# Side-chain replacements in a minibinder against a JAB domain-containing protein

Target, a JAB domain-containing protein from the TACK group: MHVELKICRNAVELLKRYSDEVAPVEAVALLVGKASGLYGEVDAIYLVSNERRSSSSFSVSPEDLAFVARDIGERDIIGIFHSHPFWKAYPSSADMRYMWGYKFWLILGVDGLRCFTLLEEDIVEVNVKIEERQCDLIKVKK

Starting binder: MSDDELLEELIRRYVKIAKEILREKGLLDKEKNELIRVNVDGDRVEAILYYTDPVITIRGNLRSPEYEAEFERK

The predicted pose of the binder on its target:
């Protein structure tokens, strides 16, 4: 029984670098792996473009979603990552509009990397456990 | 019912309890989703609503209907 998202150190490092690279626009990535209850395990990340080109909101194109869905085969998209270049990693009401279809919400804010999931109408914070294994790291071309 | 299912049901119950307490005190913001941190140690479960004022912590156990609630001003 676990309340956590396991993610590889190489993935976390890439997410931080990508977030710095695209700032002040919010960085966006898809998390691929397996999930059960309040537990998730990431084995791949797919960096995607932020369709909104915004520092306070994000979206993922249907084309990028379709590419990732085909590329991962039988694996699942279990979550979504985005960055808050100027704010804490708390999900806003606007963020929830674009995250509701994803089990895990991984957010890098000024206060660090935090993960959340929706339980009915309420947001449950999930521990981020960084592991020394290797995740697949893919940047989706435009 | 698996332990994962029991945990989710317990958290739902804790959230309902916390929201009822806030509603009775006139402090419930109906337009705001609650942000909850969950800590688990064996069968012991702790749910913390830390966007509320007061902060509400509910502590209990997967195998018991009993719980304790604690309130802390920010």
């Amino acid at each position: 029984m676990h309340v956590e998202l396991k993610i590889c150190r190489n993935a976390v490092e890439l997410l931080k670098r990508y977030s710095d690279e695209v700032a002040p626009v919010e960085a966006v990535a898809l998390l691929v792996g397996k999930a059960s209850g309040l537990y998730g395990e990431v084995d791949a990340i797919y960096l995607v473009s932020n369709e909104r080109r915004s520092s306070s909101s994000f979206s993922v194109s249907p084309e990028d979603l379709a590419f990732v869905a085909r590329d991962i085969g039988e694996r699942d998209i279990i979550g979504i990552f985005h960055s808050h270049p100027f704010w804490k990693a708390y999900p806003s009401s606007a963020d929830m509009r674009y995250m509701w279809g994803y089990k895990f919400w991984l957010i890098l804010g000024v206060d660090g990397l935090r993960c959340f999931t929706l339980l009915e109408e309420d947001i449950v914070e999930v521990n981020v456990k960084i592991e020394e294994r290797q995740c697949d790291l893919i940047k989706v071309k435009k | 019912m698996s332990d994962d299912e029991l945990l989710e049901e317990l958290i739902r119950r804790y959230v309902k309890i916390a929201k009822e307490i806030l509603r009775e005190k006139g402090l419930l913001d109906k337009e705001k989703n609650e942000l909850i941190r969950v800590n688990v140690d064996g069968d012991r479960v702790e749910a913390i609503l830390y966007y509320t004022d007061p902060v509400i912590t509910i502590r209990g156990n997967l195998r018991s209907p009993e719980y304790e609630a604690e309130f802390e001003r920010k």

All structures and outcomes described here were computed rather than measured, and real binding may differ.

## Valine 38 to glycine

Predicted affinity fell sharply on changing the binder's valine 38 to glycine. From the first strand, valine had rested against the target's Val3 and Val124, and the variant could not be placed reliably. Glycine probably both emptied a hydrophobic contact and loosened the strand.

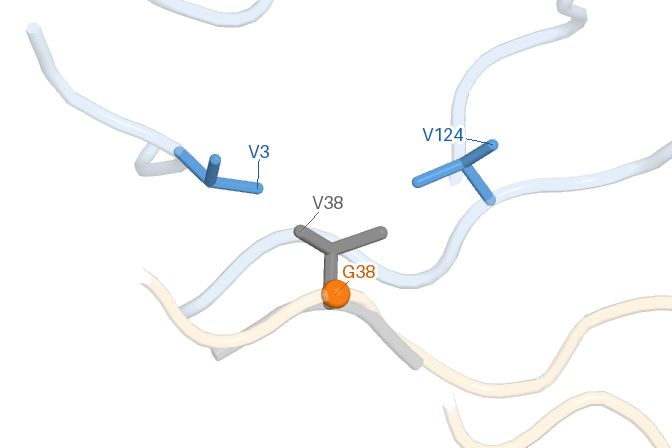
Valine 38 to glycine, overlaid on the earlier pose, with the old side chain gray, the new residue orange and target Val3 and Val124 blue. These views use one predicted model apiece and draw its polar contacts as dashes; the text counts only contacts that most of the models share.

## Aspartate 29 to glutamate

The replacement of aspartate 29 with glutamate was predicted to be deleterious. This binder loop residue had no consistent contact with the target, and the variant's binding mode was uncertain, so the contacts offered no explanation.

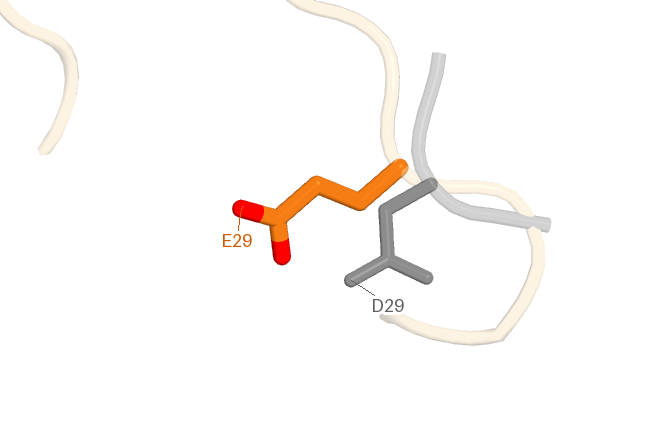
Aspartate 29 to glutamate, with no target residue near enough to draw.

## Isoleucine 36 to phenylalanine

Isoleucine 36 to phenylalanine was predicted to be neutral, and the baseline, the best design so far, stayed unchanged. The ring lost isoleucine's packing against target Val124 but still touched Asp122. Backbone hydrogen bonds from this strand position to target Ile123 and Glu125 survived, suggesting that strand pairing mattered more here than side-chain shape.

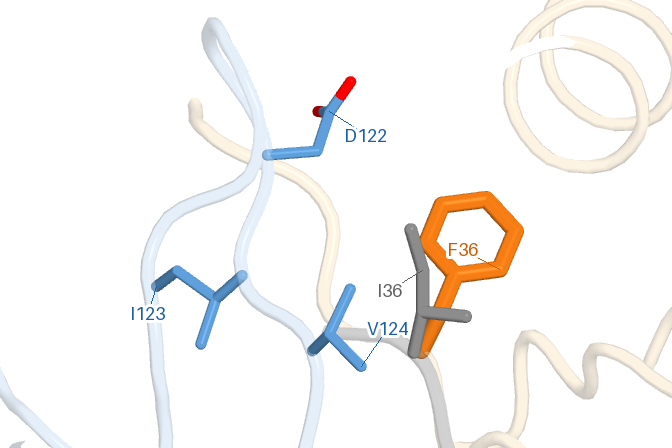
Isoleucine 36 to phenylalanine, beside target Asp122, Ile123 and Val124.

## Aspartate 3 to valine

Changing aspartate 3 to valine decreased predicted affinity. Aspartate had touched the target's Met1, and the variant had no dependable pose. Acidic residues often stabilize the start of a helix, so the cost may have arisen within the binder's first helix.

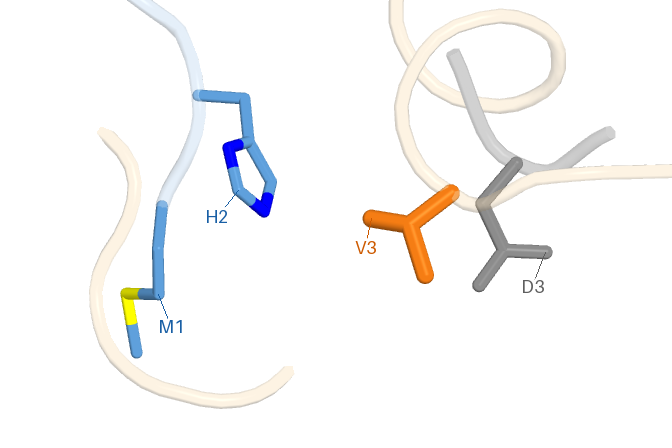
Aspartate 3 to valine, near target Met1 and His2.

## Leucine 7 to methionine

Leucine 7 to methionine ranked lower than the baseline. Leucine had reached from the first helix into a hydrophobic patch formed by target Met1, Val3 and Leu38. The variant's placement was uncertain, but a flexible, unbranched chain may have filled this patch less well.

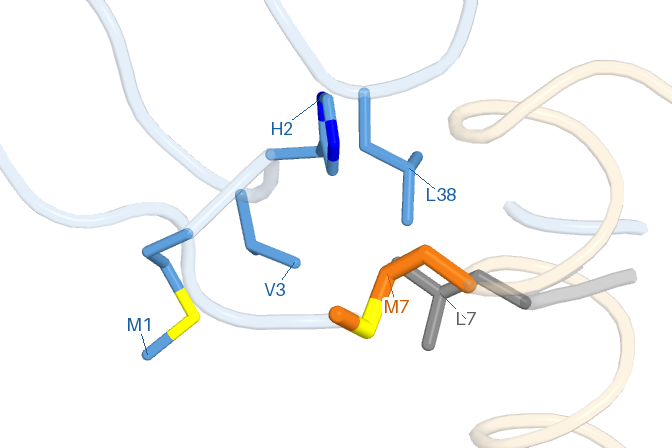
Leucine 7 to methionine, among target Met1, His2, Val3 and Leu38.

## Glutamate 8 to methionine

Predicted affinity fell when glutamate 8, in the first helix, became methionine. Glutamate had lain against target Leu119, which might seem to invite a nonpolar residue. Yet the variant found no reliable pose, hinting that the charge had been useful.

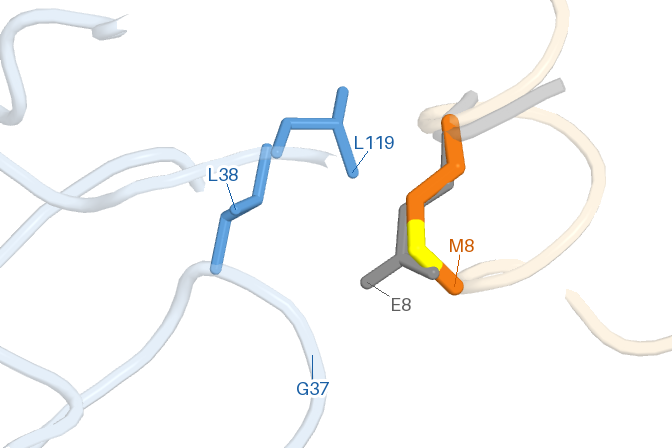
Glutamate 8 to methionine, near target Gly37, Leu38 and Leu119.

## Glutamate 8 to threonine

Glutamate 8 to threonine scored below the baseline. Again the pose was too uncertain to show what became of the contact with target Leu119. Threonine is short and polar, methionine long and nonpolar, so their shared lack of negative charge was a plausible common cause.

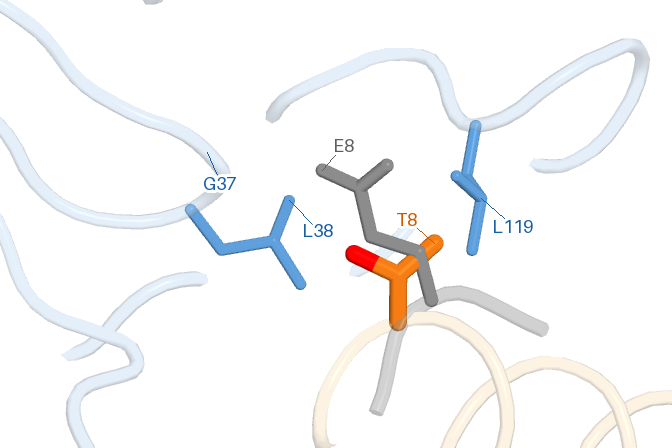
Glutamate 8 to threonine, near target Gly37, Leu38 and Leu119.

## Aspartate 4 to glutamine

Aspartate 4 to glutamine increased predicted affinity and became the baseline. From the first helix, aspartate had only grazed target Met1, His2 and Ser36. Glutamine packed against Met1 and Tyr39 and hydrogen-bonded to the His2 backbone, probably thanks to its longer reach. Elsewhere, binder Glu8 met target Gly37, while binder Tyr50 lost its hydrogen bond to target Glu125.

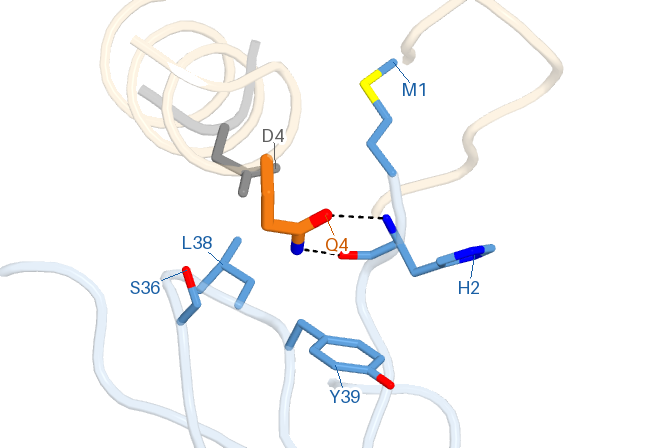
Aspartate 4 to glutamine, with target Met1, His2, Ser36, Leu38 and Tyr39.

## Valine 45 to aspartate

The change of valine 45 to aspartate was predicted to be strongly deleterious. This second-strand valine had merely brushed target Met1, and the variant had no trustworthy pose. So slight a contact could hardly explain the loss; a charge here may have disturbed the binder's own hydrophobic packing.

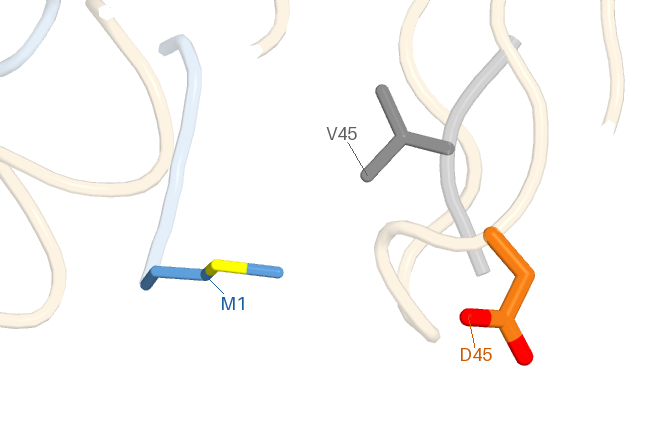
Valine 45 to aspartate, overlaid on the earlier pose, near target Met1.

## Asparagine 33 to arginine

Predicted affinity rose greatly with asparagine 33 to arginine, which was carried forward. In the baseline, this loop asparagine made only glancing contact with target Tyr90, Met96 and Glu121. Arginine lay against Met96 and Ile123 and hydrogen-bonded to the Glu121 backbone. Asparagine had made those same contacts in the starting design, so arginine's long chain and hydrogen-bond donors perhaps held them more securely.

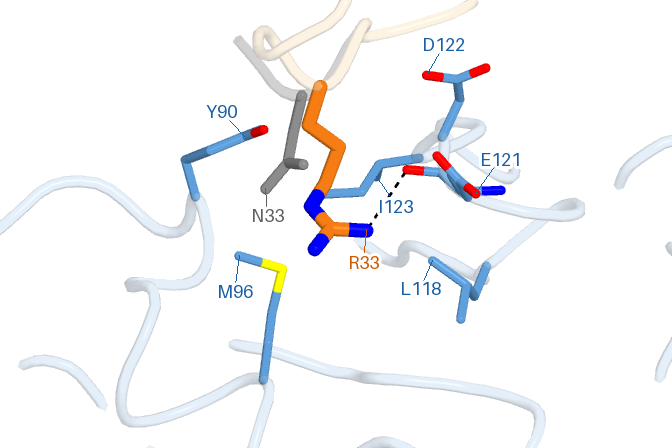
Asparagine 33 to arginine, with target Tyr90, Met96, Leu118, Glu121, Asp122 and Ile123.

## Tyrosine 51 to methionine

Tyrosine 51 to methionine left predicted affinity about the same and was not kept. The loop tyrosine had leaned on target Tyr90, whereas methionine made no lasting contact. The aromatic pairing apparently contributed little.

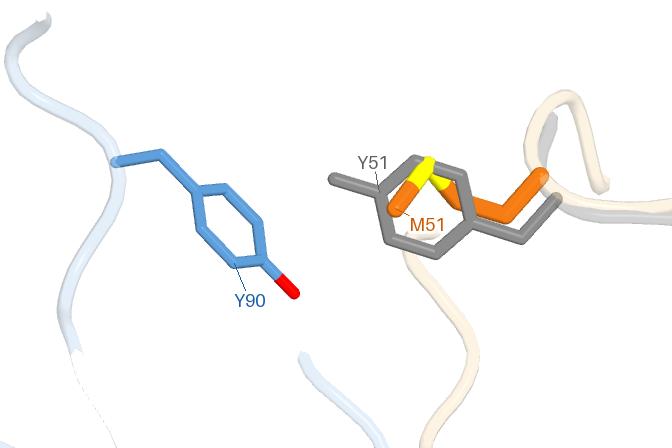
Tyrosine 51 to methionine, beside target Tyr90.

## Glutamate 34 to alanine

The replacement of glutamate 34 with alanine was predicted to be beneficial and joined the baseline. Both residues, in the loop before the first strand, packed against target Asp122 and used their backbone to hydrogen-bond with Asp122 and Ile123. Alanine may have helped by removing a negative charge beside an acidic stretch of the target. Binder Tyr51 also lost contact with target Tyr90.

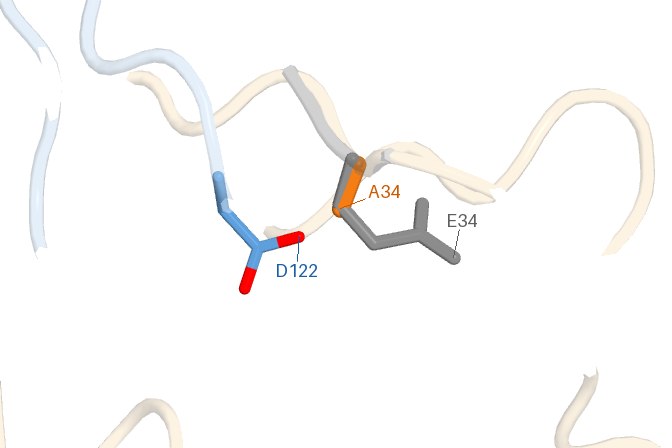
Glutamate 34 to alanine, beside target Asp122.

## Lysine 16 to arginine, valine 40 to isoleucine and tyrosine 50 to aspartate

Together, lysine 16 to arginine, valine 40 to isoleucine and tyrosine 50 to aspartate scored above the baseline, and all three were retained. In the first helix, Arg16 formed a salt bridge with target Glu120, where lysine had made no steady contact. In the first strand, Ile40 kept valine's packing on target Met1 and extended it to His2. Position 50, in the second strand, had no persistent target contact before or after. Binder Ile11 also gained target Leu38, while binder Arg12 came near the like-charged target Lys103. No replacement was tried alone, so the credit could not be divided.

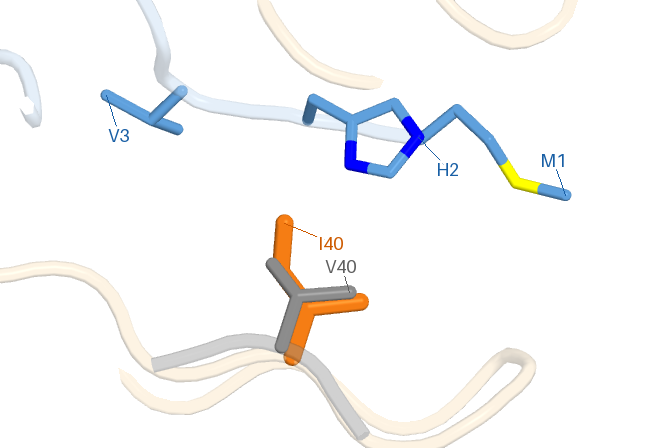
Valine 40 to isoleucine, with target Met1, His2 and Val3.

## Aspartate 3 to phenylalanine

Aspartate 3 to phenylalanine ranked lower. By now aspartate scarcely reached target Met1, and the ring packed against His2 instead. Neighboring contacts shifted: binder Gln4 gained hydrogen bonds to the backbone of target Leu38 and Tyr39, binder Leu7 traded Met1 for Leu38, and binder Ile11 lost Leu38. As with valine, removing an acid from the helix's start may have carried a cost.

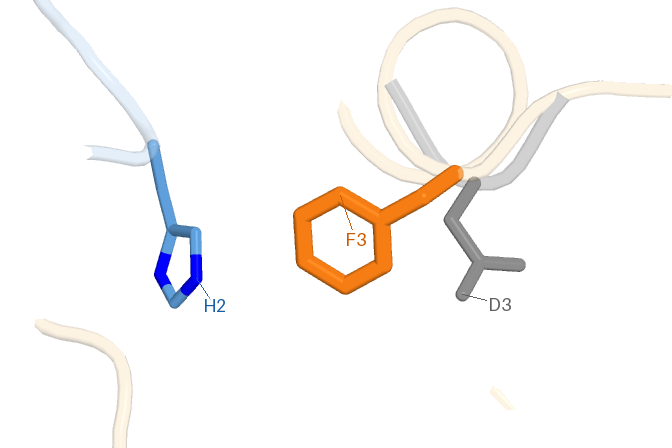
Aspartate 3 to phenylalanine, beside target His2.

## Valine 15 to arginine

Predicted affinity was essentially unchanged by valine 15 to arginine, so valine stayed. Both packed from the first helix against target Glu120 and Asp122, and arginine added salt bridges to Glu121 and Asp122. Meanwhile, binder Ile11 lost its packing on target Leu38, and binder Arg12 its packing on target Glu120. These losses, or the cost of stripping water from charged groups, may have offset the gain.

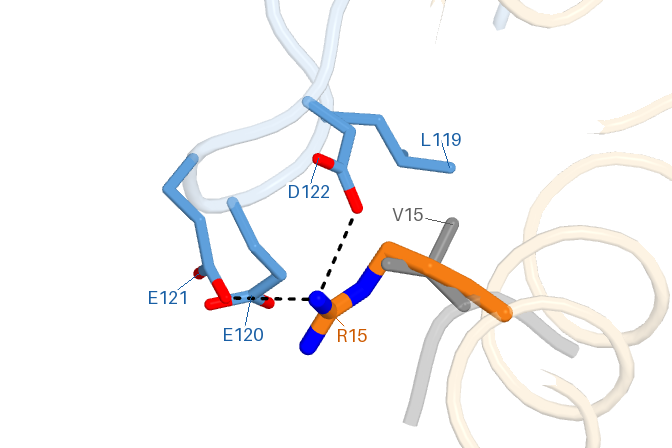
Valine 15 to arginine, with target Leu119, Glu120, Glu121 and Asp122.

## Glutamine 4 to glutamate

Glutamine 4 to glutamate ranked level with the baseline and was not adopted. Glutamate preserved the packing on target Met1, Ser36 and Tyr39 and the hydrogen bond to the His2 backbone, while exchanging packing on His2 for a further hydrogen bond. Since glutamate shares aspartate's charge but glutamine's length, reach seemed to be what mattered here.

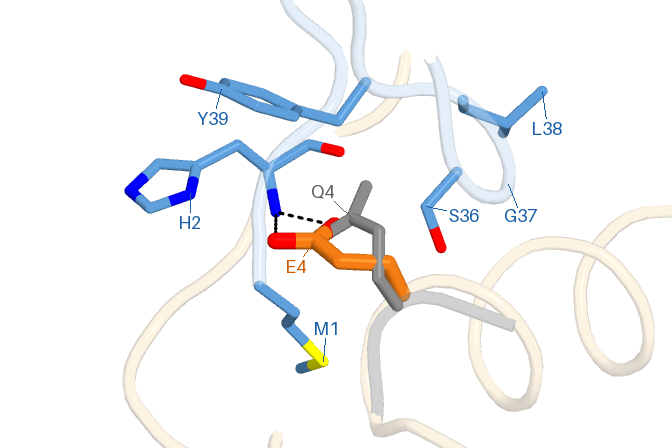
Glutamine 4 to glutamate, with target Met1, His2, Ser36, Gly37, Leu38 and Tyr39.

## Arginine 12 to lysine

Changing arginine 12 to lysine was predicted to be neutral, and arginine remained. Either side chain packed from the first helix against target Leu119 and Glu120. Lysine gave up the salt bridge to Glu120 but also avoided the positive charge of target Lys103, and the two effects may have canceled.

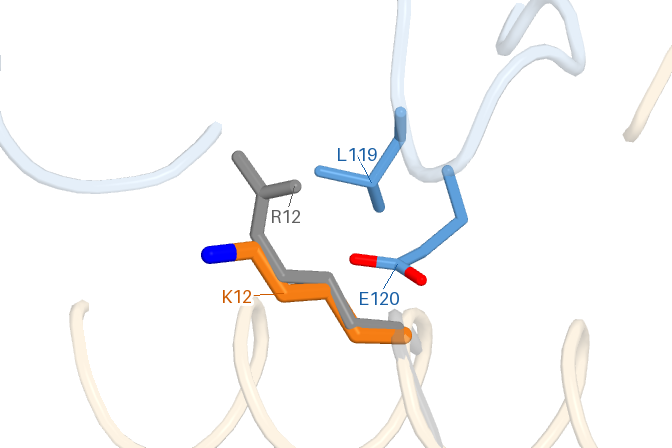
Arginine 12 to lysine, beside target Leu119 and Glu120.

## Lysine 19 to histidine, leucine 35 to lysine and isoleucine 36 to leucine

Predicted affinity decreased steeply when lysine 19 to histidine, leucine 35 to lysine and isoleucine 36 to leucine were combined. Position 19, in the first helix, switched its hydrogen bond from the backbone of target Glu120 to Asp122. In the first strand, Lys35 lost leucine's packing on target Tyr90, Phe116 and Ile123, and Leu36 lost both packing and backbone pairing with Ile123. The salt bridge from binder Arg37 to target Glu125 also vanished. The strand seemed to have partly peeled away, though no single replacement could be blamed.

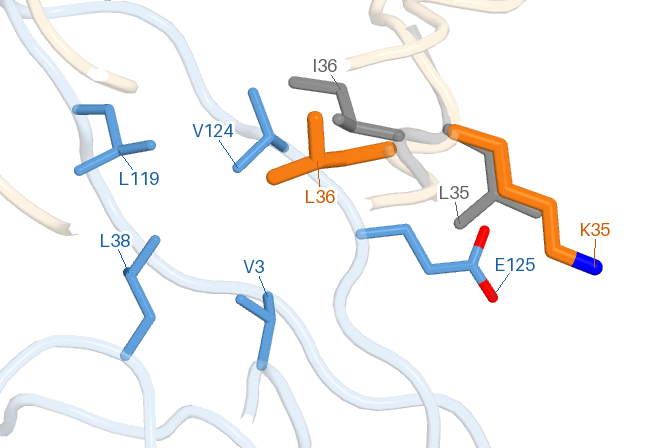
Isoleucine 36 to leucine and leucine 35 to lysine, with the old binder overlaid on the new pose, near target Val3, Leu38, Leu119, Val124 and Glu125.

## Leucine 35 to aspartate

Leucine 35 to aspartate scored far below the baseline. Leucine's packing against target Tyr90, Phe116 and Ile123 disappeared, and the new carboxylate sat near the like-charged Glu125. Binder Tyr51 also lost contact with target Asp122. Repulsion may have contributed, but lysine had abandoned the same hydrophobic patch, pointing to a need for nonpolar bulk.

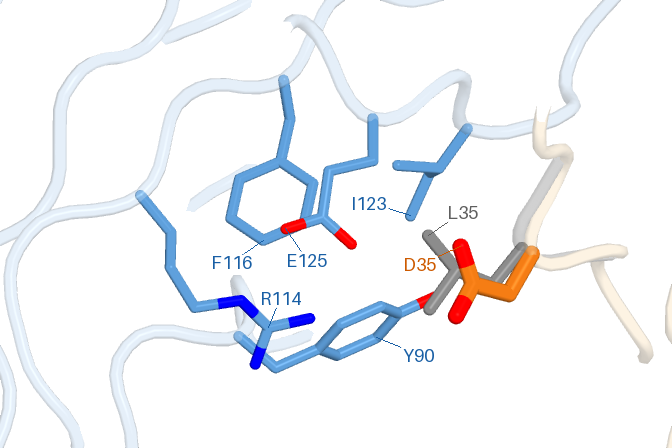
Leucine 35 to aspartate, with target Tyr90, Arg114, Phe116, Ile123 and Glu125.

## The final design

The best design overall carried Gln4, Arg16, Arg33, Ala34, Ile40 and Asp50. It ranked far higher than the starting binder, and its interface was predicted with confidence.

Final binder: MSDQELLEELIRRYVRIAKEILREKGLLDKEKRALIRVNIDGDRVEAILDYTDPVITIRGNLRSPEYEAEFERK

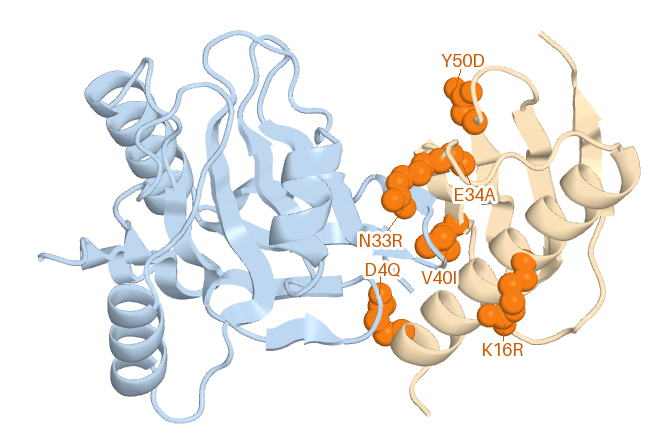
The final complex, with the target pale blue, the binder pale orange and side chains that differ from the start as orange spheres.

## What the target wants from a binder

The predictions favored a binder whose residues 34 to 36 paired through their backbone with target Asp122 to Glu125, flanked by hydrophobic anchors. These were Leu35 against target Tyr90, Phe116 and Ile123, and Val38 against target Val3. Position 36 accepted isoleucine or phenylalanine. Along the helix, binder Leu7 and Ile11 covered target Met1, Leu38 and Leu119, and even methionine was disfavored at position 7.

Polar positions were favored when they had enough reach: glutamine or glutamate at binder position 4 for the target's His2 backbone, and arginine at 33 for target Met96, Ile123 and the Glu121 backbone. Beside target Asp122, alanine was preferred to glutamate at 34. Glutamate was preferred at 8, where it formed a salt bridge with target Lys103 in the final model. Binder Arg12, Arg16 and Arg37 complemented target Glu120 and Glu125, although gaining salt bridges at 15 or losing one at 12 made little predicted difference.

The predictions argued against charge at binder position 35, glycine at 38 and hydrophobic residues at 3. They also disfavored aspartate at 45 and glutamate at 29, so residues with little or no target contact should not be assumed free to change.